Q: The target is the ATP-binding protein of a multidrug ABC transporter. Its sequence is: MQNILSVKSLTKKFDDLTAVKGISFDVETGSIFAFLGPNGAGKSTTIKMLTTVLRPTSGEILINGYNALKEQDKARSSFGIVFQDYSLDSELTAYENMEYHSVIYKVPKAEREERIKTALEIVGLWNRRNDLVKKYSGGMKRRLEIARALVHYPKVLFLDEPTVGLDPQTRMSIWNHIKRLNEERKMTIFLTTHYMDEAEAMADKIAIIDHGKIIESGTLAEIMERTETESLEESFLKLTGRDIRDENGNGGDKMRFMRGIGRRHGH

The starting design is an 82-residue minibinder: MVEMEVFRDPKFVRVRVEVPEEKFPLLRHAILYAFGMPEEDLQVNLIKEGGKSFAEIRYRRSPFFEDILEATQRNVDTQLGQ

The two are predicted to dock like this:
Amino acid sequence: MQNILSVKSLTKKFDDLTAVKGISFDVETGSIFAFLGPNGAGKSTTIKMLTTVLRPTSGEILINGYNALKEQDKARSSFGIVFQDYSLDSELTAYENMEYHSVIYKVPKAEREERIKTALEIVGLWNRRNDLVKKYSGGMKRRLEIARALVHYPKVLFLDEPTVGLDPQTRMSIWNHIKRLNEERKMTIFLTTHYMDEAEAMADKIAIIDHGKIIESGTLAEIMERTETESLEESFLKLTGRDIRDENGNGGDKMRFMRGIGRRHGH
Amino acid sequence: MVEMEVFRDPKFVRVRVEVPEEKFPLLRHAILYAFGMPEEDLQVNLIKEGGKSFAEIRYRRSPFFEDILEATQRNVDTQLGQ
């Protein structure tokens, strides 16, 4: 009931580089949690450890009460994954992709058709189930991956940049499906995105990682209050120093031109 | 543990595993789903030699390859070791 995902002192080193530096956080059951950070901050490395692609150097990961390192089968059965890059077999139909997945996760044969139908209906693809995936748009492929990740009844869904490369209307559609999974099926969602408006619209809780450390976490309101900003994008910039204007890289120059008249505008 | 042959070069790492031909599509799906890499970074192909069937899994070389190999072993054991 409390936390579906618990991470304690998670560390990852590659030779002399420490990519993730003892981070700790929890994700509440039934919540939408956004894990944000600039490129190179440790975000992708963390997700790969949570999804058992990479082994942590040290620390602990509990998923659905299972230790991800010691109880891997149970931990892996507890989550579904949608990575940024597609991993569907484009020479198969949508239904065939779902069917192979159901076999891999040992869904009982008698339950497979019903589970596949339910998952495809959730994302609005049941009527297109017999089309080859290579005929699917990028948005349809993403929805299929979400449906595939649901077929073994996971407790948490990991979504790594699930809308990248999609047009705004398609991104909205994808997020609407994810929102309904959370609200109607109480699915716990762990997501990343570089679109701050998406994280702002979706997340119950947010953690921001930079230089391998969690530098801020909380609700959107808490983060904005602590950073004295009016949006997640402004908070992210203030905390990490990264936005389109950060290429000037010189806060001293900004303050120098402000000393004449505009200092109280920025304070 | 299912036996894996590993071949390394500067750009790629290839893993070869004997697989019953009827189980190859399942192993392929499991590997593709687990890693979520683009086709240029991860390929899984069926190879037939001497009356036996093998899965050849080719990864683009990366700094975390040893972790990838360990995860590959786990997925192979899960699909073929039972």

Where do the two meet?

A: The binder's first helix lies against target Y100, H101, V103, I104 and Y105, and also reaches I81 and R148. A binder loop meets target F14 and L54, and the second helix forms salt bridges with target K12 and R55. Every structure and outcome here is a computational prediction, with nothing measured.

Q: What happens in the first round, with H29Y and E39P?

A: Computed binding goes down. In the first helix, Y29 keeps the histidine's contacts with target N97, Y100, H101 and I104 and adds a hydrogen bond to R148. However, binder Y33 loses its hold on target I81, perhaps displaced by its larger neighbor. Loop position 39 has no stable contact either way, though proline could alter the backbone, so either substitution may be responsible.

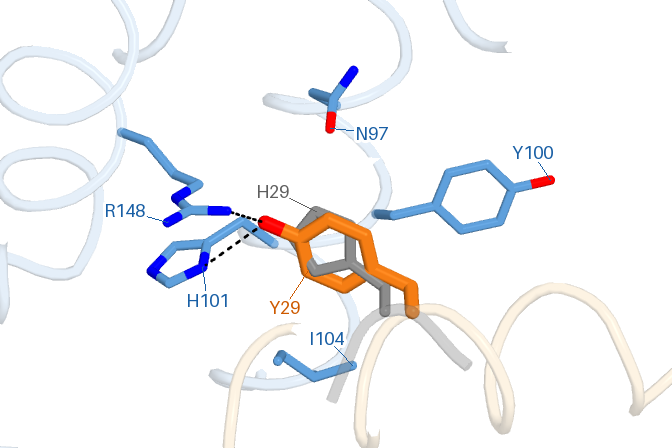
H29Y beside target N97, Y100, H101, I104 and R148, with the old side chain gray, the new one orange and target residues blue. Each close-up shows one of several predicted models, with close polar atoms joined by dashes; the description keeps to bonds found in a majority of the models.

Q: And F35L?

A: Predicted binding is essentially unchanged. Binder F35, in the first helix, rests against target V53, whereas the smaller leucine only grazes V53 and F83. The ring's contact seems to contribute little, and the parent sequence stays.

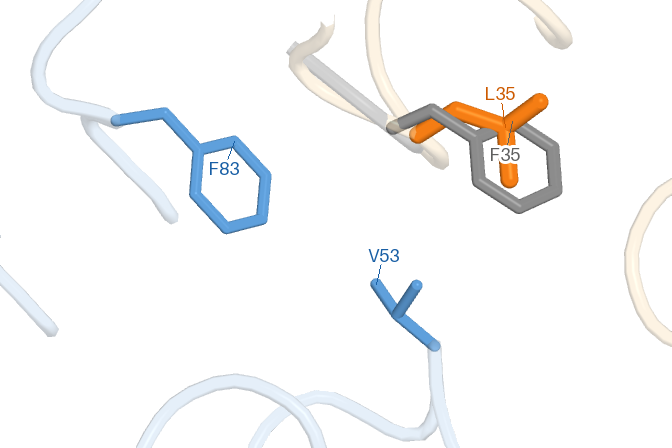
F35L with target V53 and F83.

Q: How do L26M and Q82Y fare together?

A: The pair underperforms in silico. Binder L26 sits on a hydrophobic patch of target Y100, V103 and I104, and methionine keeps the first two but loses I104. At the binder's end, tyrosine gives up the faint contact of Q82 with target K106. Poorer coverage of the patch is a plausible cause, though the effects cannot be separated.

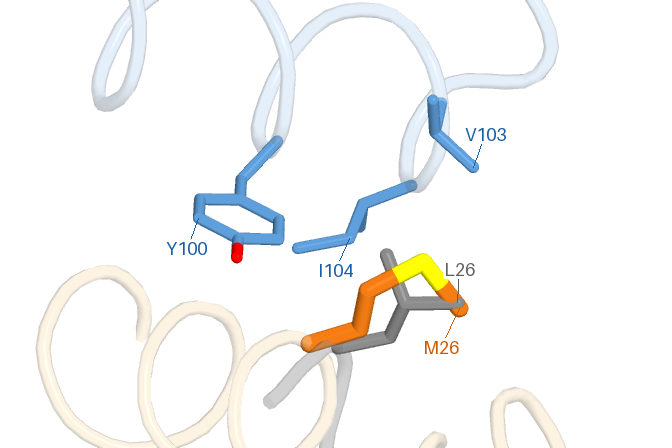
L26M with target Y100, V103 and I104.

Q: What about R74Y, in the second helix?

A: It ranks higher and becomes the parent sequence. The arginine hydrogen-bonds to target Q72 and the backbone of T52. Tyrosine instead lies against Q72 and R76 and hydrogen-bonds to D73. An aromatic face probably suits these long polar side chains, and the substitution also removes a positive charge near target R76.

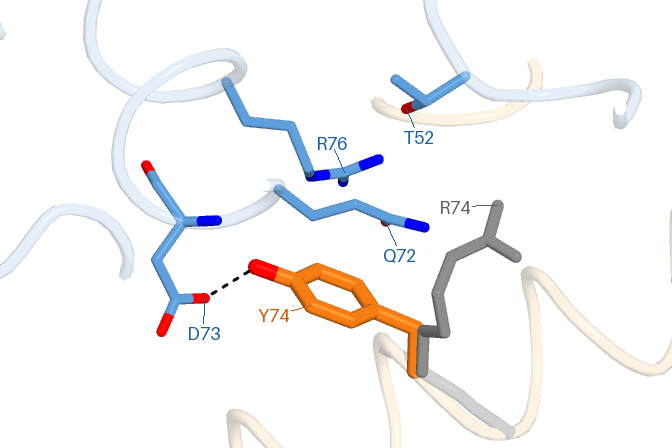
R74Y with target T52, Q72, D73 and R76.

Q: What do P38F and Q79I do to that design?

A: They are predicted to weaken binding greatly. Binder P38, in a loop, sits against target D85, while phenylalanine meets K48 and V53 instead, suggesting a shifted fit. In the second helix, isoleucine only brushes target I104, which Q79 contacts more fully. This round alone cannot divide the blame.

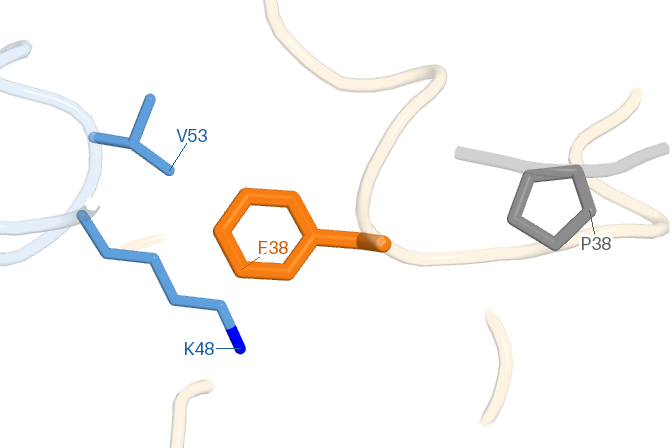
P38F with target K48 and V53, the old binder laid onto the new pose.

Q: And H29W with P63L?

A: Predicted binding is sharply reduced. Tryptophan still meets target Y100 and I104 but loses N97 and H101, including the hydrogen bond, and binder A30 comes away from I104. Loop position 63 only skims target F14 with either residue. The bulky ring may hold the helix off the surface, although losing the proline could also matter.

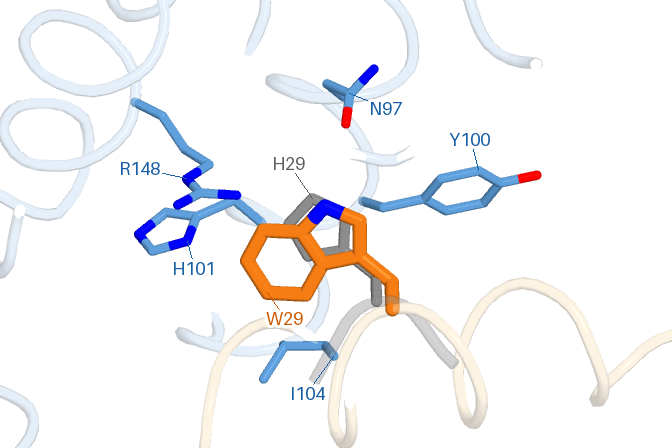
H29W with target N97, Y100, H101, I104 and R148.

Q: What comes of L26Y and A34V?

A: The design ranks about level with the parent sequence, which is kept. Tyrosine covers the same target Y100, V103 and I104 as leucine. Further along the first helix, valine stays at the fringe of target V53, R76, I81 and F83, as alanine does. The extra bulk appears to fit without finding new partners.

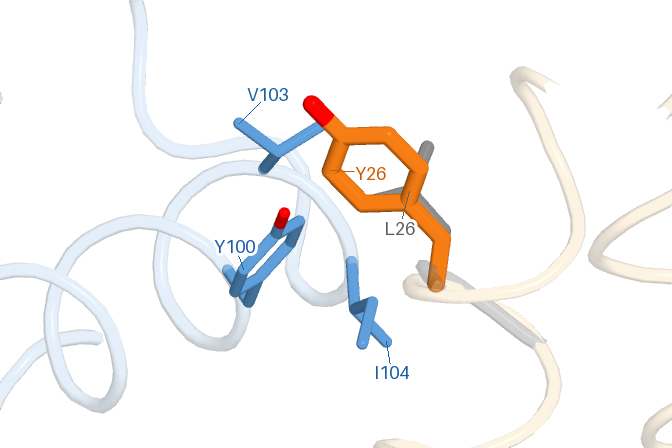
L26Y with target Y100, V103 and I104.

Q: How does T78D turn out?

A: Computed binding holds roughly steady. Binder T78, in the second helix, has no lasting contact with the target. Aspartate gains a salt bridge with target K106 but also sits near the negatively charged D73, so attraction and repulsion may cancel. It is not carried forward.

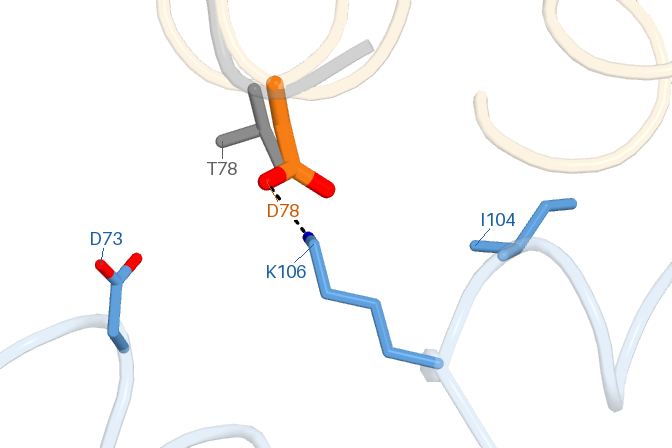
T78D with target D73, I104 and K106.

Q: What is the effect of D67Y?

A: It ranks far lower. Binder D67, in the second helix, forms a salt bridge with target K12 and touches L54. Tyrosine lies against L54 and R55 but has no charge to offer the lysine. A hydrogen bond in the parent sequence, from binder N75 to target R76, disappears too. The ring's packing apparently cannot make up for these polar interactions.

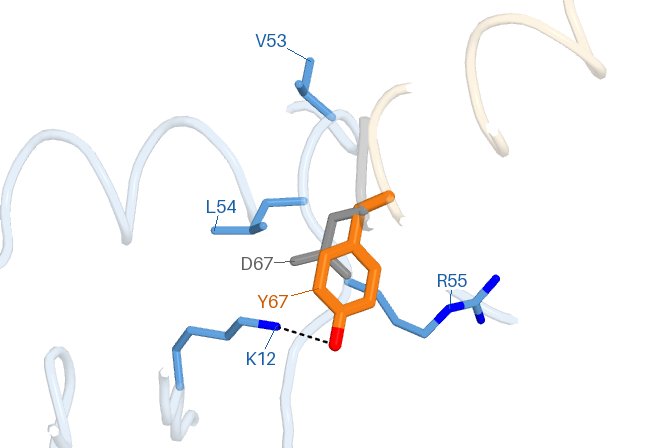
D67Y with target K12, V53, L54 and R55.

Q: And P38M?

A: Computed binding goes down steeply. Methionine touches target D85 just as proline does, so the contacts do not explain it. Both replacements of binder P38 now come with large losses, this one unaccompanied, which suggests that proline's rigid backbone holds the loop in a useful shape.

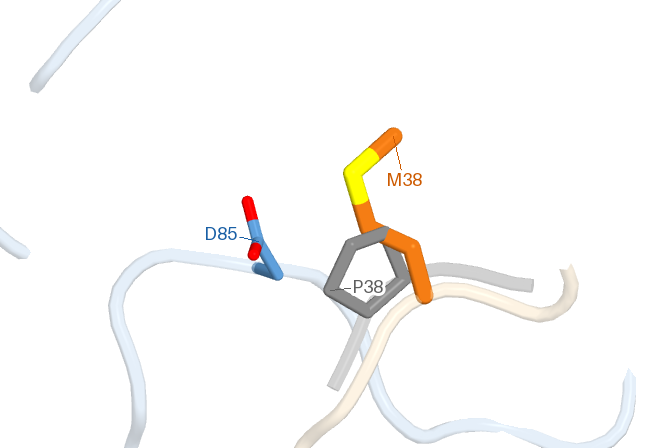
P38M with target D85.

Q: How do A30P and F64M compare with the parent sequence?

A: Together they underperform it in silico. In the loop, methionine keeps the contacts of F64 with target F14 and L54 and adds K48. Proline still touches target I104, but binder H29 slips off N97 and Y100, and binder F35 off V53. Since proline tends to kink helices, distortion of the first helix is a reasonable guess, though the lost aromatic ring may contribute.

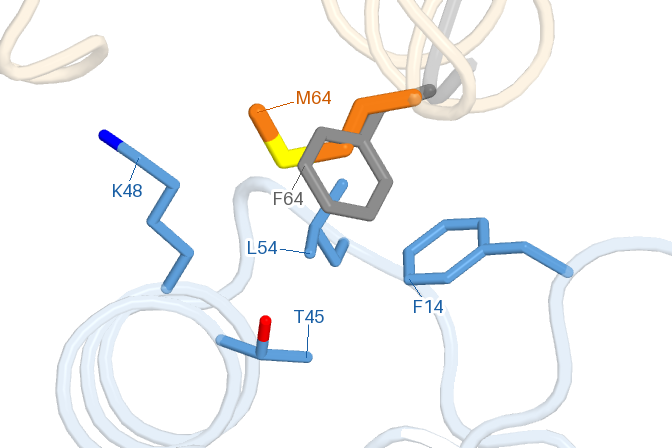
F64M with target F14, T45, K48 and L54.

Q: What happens with Y33M?

A: Predicted binding is greatly reduced. From the first helix, Y33 nestles among target I81, H101, Y105 and R148 and hydrogen-bonds to the backbone of I81. Methionine reaches only H101 and Y105, and binder H29 loses its hydrogen bond to H101. The pocket seems to suit a broad ring with a polar tip, and methionine has neither.

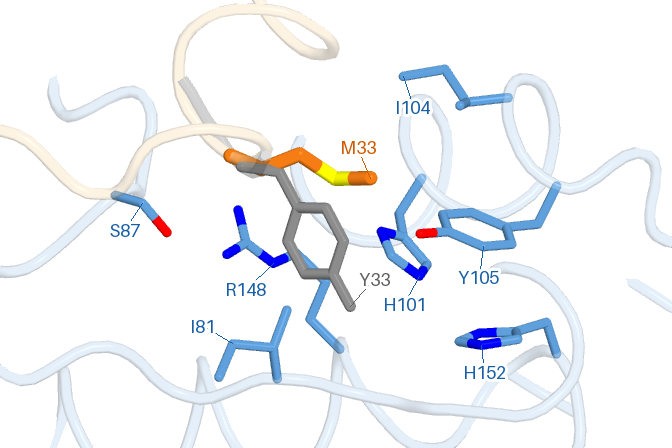
Y33M with target I81, H101, Y105, R148 and nearby residues.

Q: What about F64L with A71I?

A: The combination ranks much lower. Leucine still contacts target F14 and L54. In the second helix, isoleucine presses on target V53, which A71 hardly reaches, while binder N75 loses its hydrogen bond to target R76. The larger residue might nudge the helix away, or leucine might match F14 less well than a ring does; neither is tested alone.

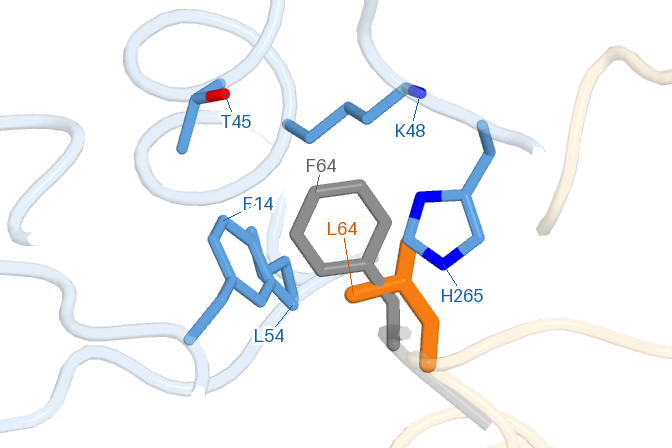
F64L with target F14, L54 and nearby residues.

Q: And D67N with N75H?

A: These are predicted to weaken binding substantially. Asparagine keeps the contact with target L54, but the salt bridge with K12 becomes an ordinary hydrogen bond. Histidine loses the hydrogen bond of N75 and is left just skimming target R76. D67Y also loses both that salt bridge and that hydrogen bond, so one or both probably matter.

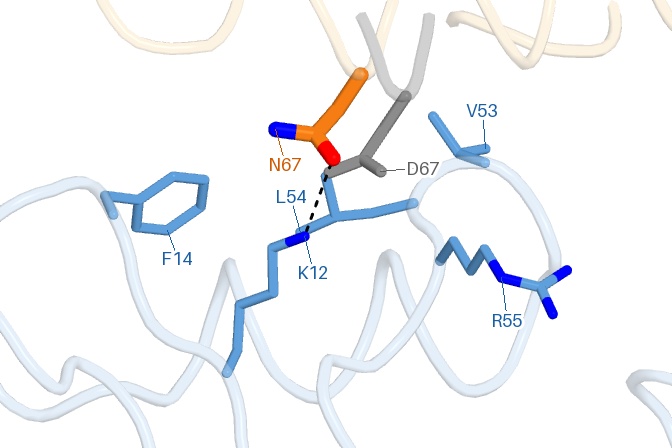
D67N with target K12, F14, V53, L54 and R55.

Q: How do H29V and Q79V fare?

A: Predicted binding is improved, and both join R74Y in the parent sequence. V29 keeps target Y100 and I104 while giving up N97 and H101, and V79 no longer holds I104. Meanwhile, binder R28 and L32 settle against target D89, and binder Y74 against D73. A smaller residue at 29 may let the helix seat more closely, consistent with the losses in the rounds containing tyrosine or tryptophan there. Still, neither valine can be credited separately.

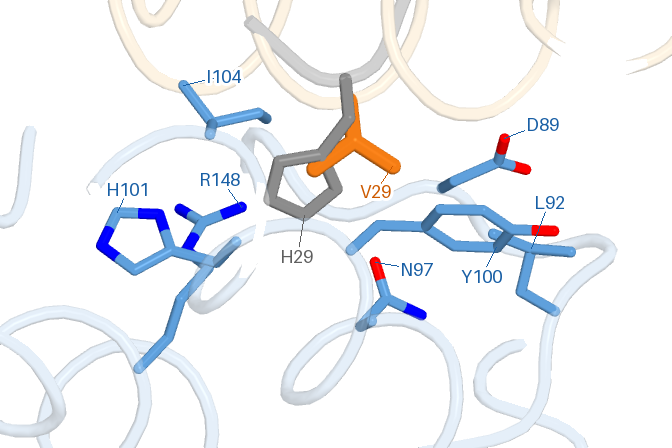
H29V with target D89, N97, Y100, H101, I104 and nearby residues.

Q: What do F64W and Y74F do?

A: Computed binding stays about the same, so neither is adopted. Tryptophan keeps target F14 and L54 but drops a contact that F64 makes with K12 in the parent sequence. Phenylalanine lies against target Q72, D73 and R76 without the hydrogen bond to D73. Unless the two effects offset each other, the ring at 74 seems to matter more than its hydroxyl.

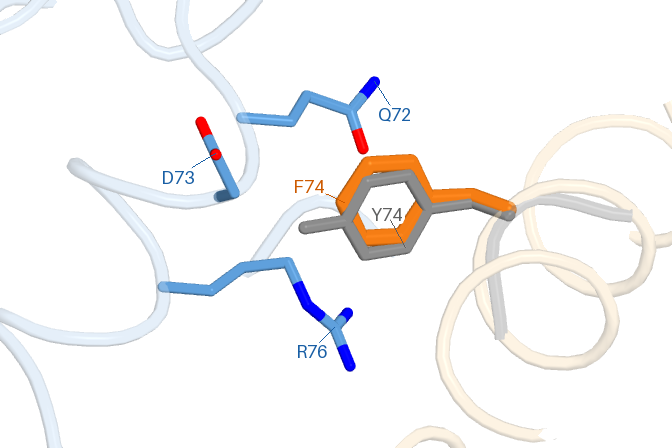
Y74F with target Q72, D73 and R76.

Q: Which design comes out best overall?

A: The one carrying H29V, R74Y and Q79V. It outperforms the starting design in silico, and its interface is predicted with confidence. Its sequence is: MVEMEVFRDPKFVRVRVEVPEEKFPLLRVAILYAFGMPEEDLQVNLIKEGGKSFAEIRYRRSPFFEDILEATQYNVDTVLGQ

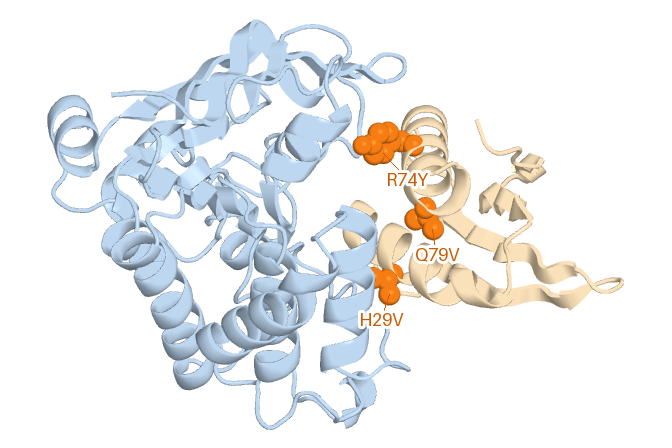
The final complex, with the target pale blue, the binder pale orange and the side chains that differ from the start as orange spheres.

Q: What does this target want from a binder?

A: On the binder's first helix, the predictions favor a tyrosine at 33 that fills the pocket and bonds to the backbone of target I81. They also favor hydrophobic cover for target Y100, V103 and I104, with leucine or tyrosine at 26 and probably a compact residue at 29. In the loops, they favor proline at 38 and, less certainly, an aromatic ring at 64 against target F14 and L54.

On the second helix, they favor a negative charge at 67 facing target K12 and an aromatic ring at 74 against target Q72, D73 and R76. The hydrogen bond from binder N75 to target R76 also looks worth keeping. The best design retains salt bridges from binder R28 to target D89 and from binder E70 to target R55, though neither is tested.

The predictions argue against replacing binder Y33, P38 or D67, each of which suffers a large loss from a single substitution. On evidence from paired substitutions only, they also discourage large rings at 29, proline at 30 and extra bulk at 71. A new contact is not enough in itself, as when a salt bridge brings a like charge close by.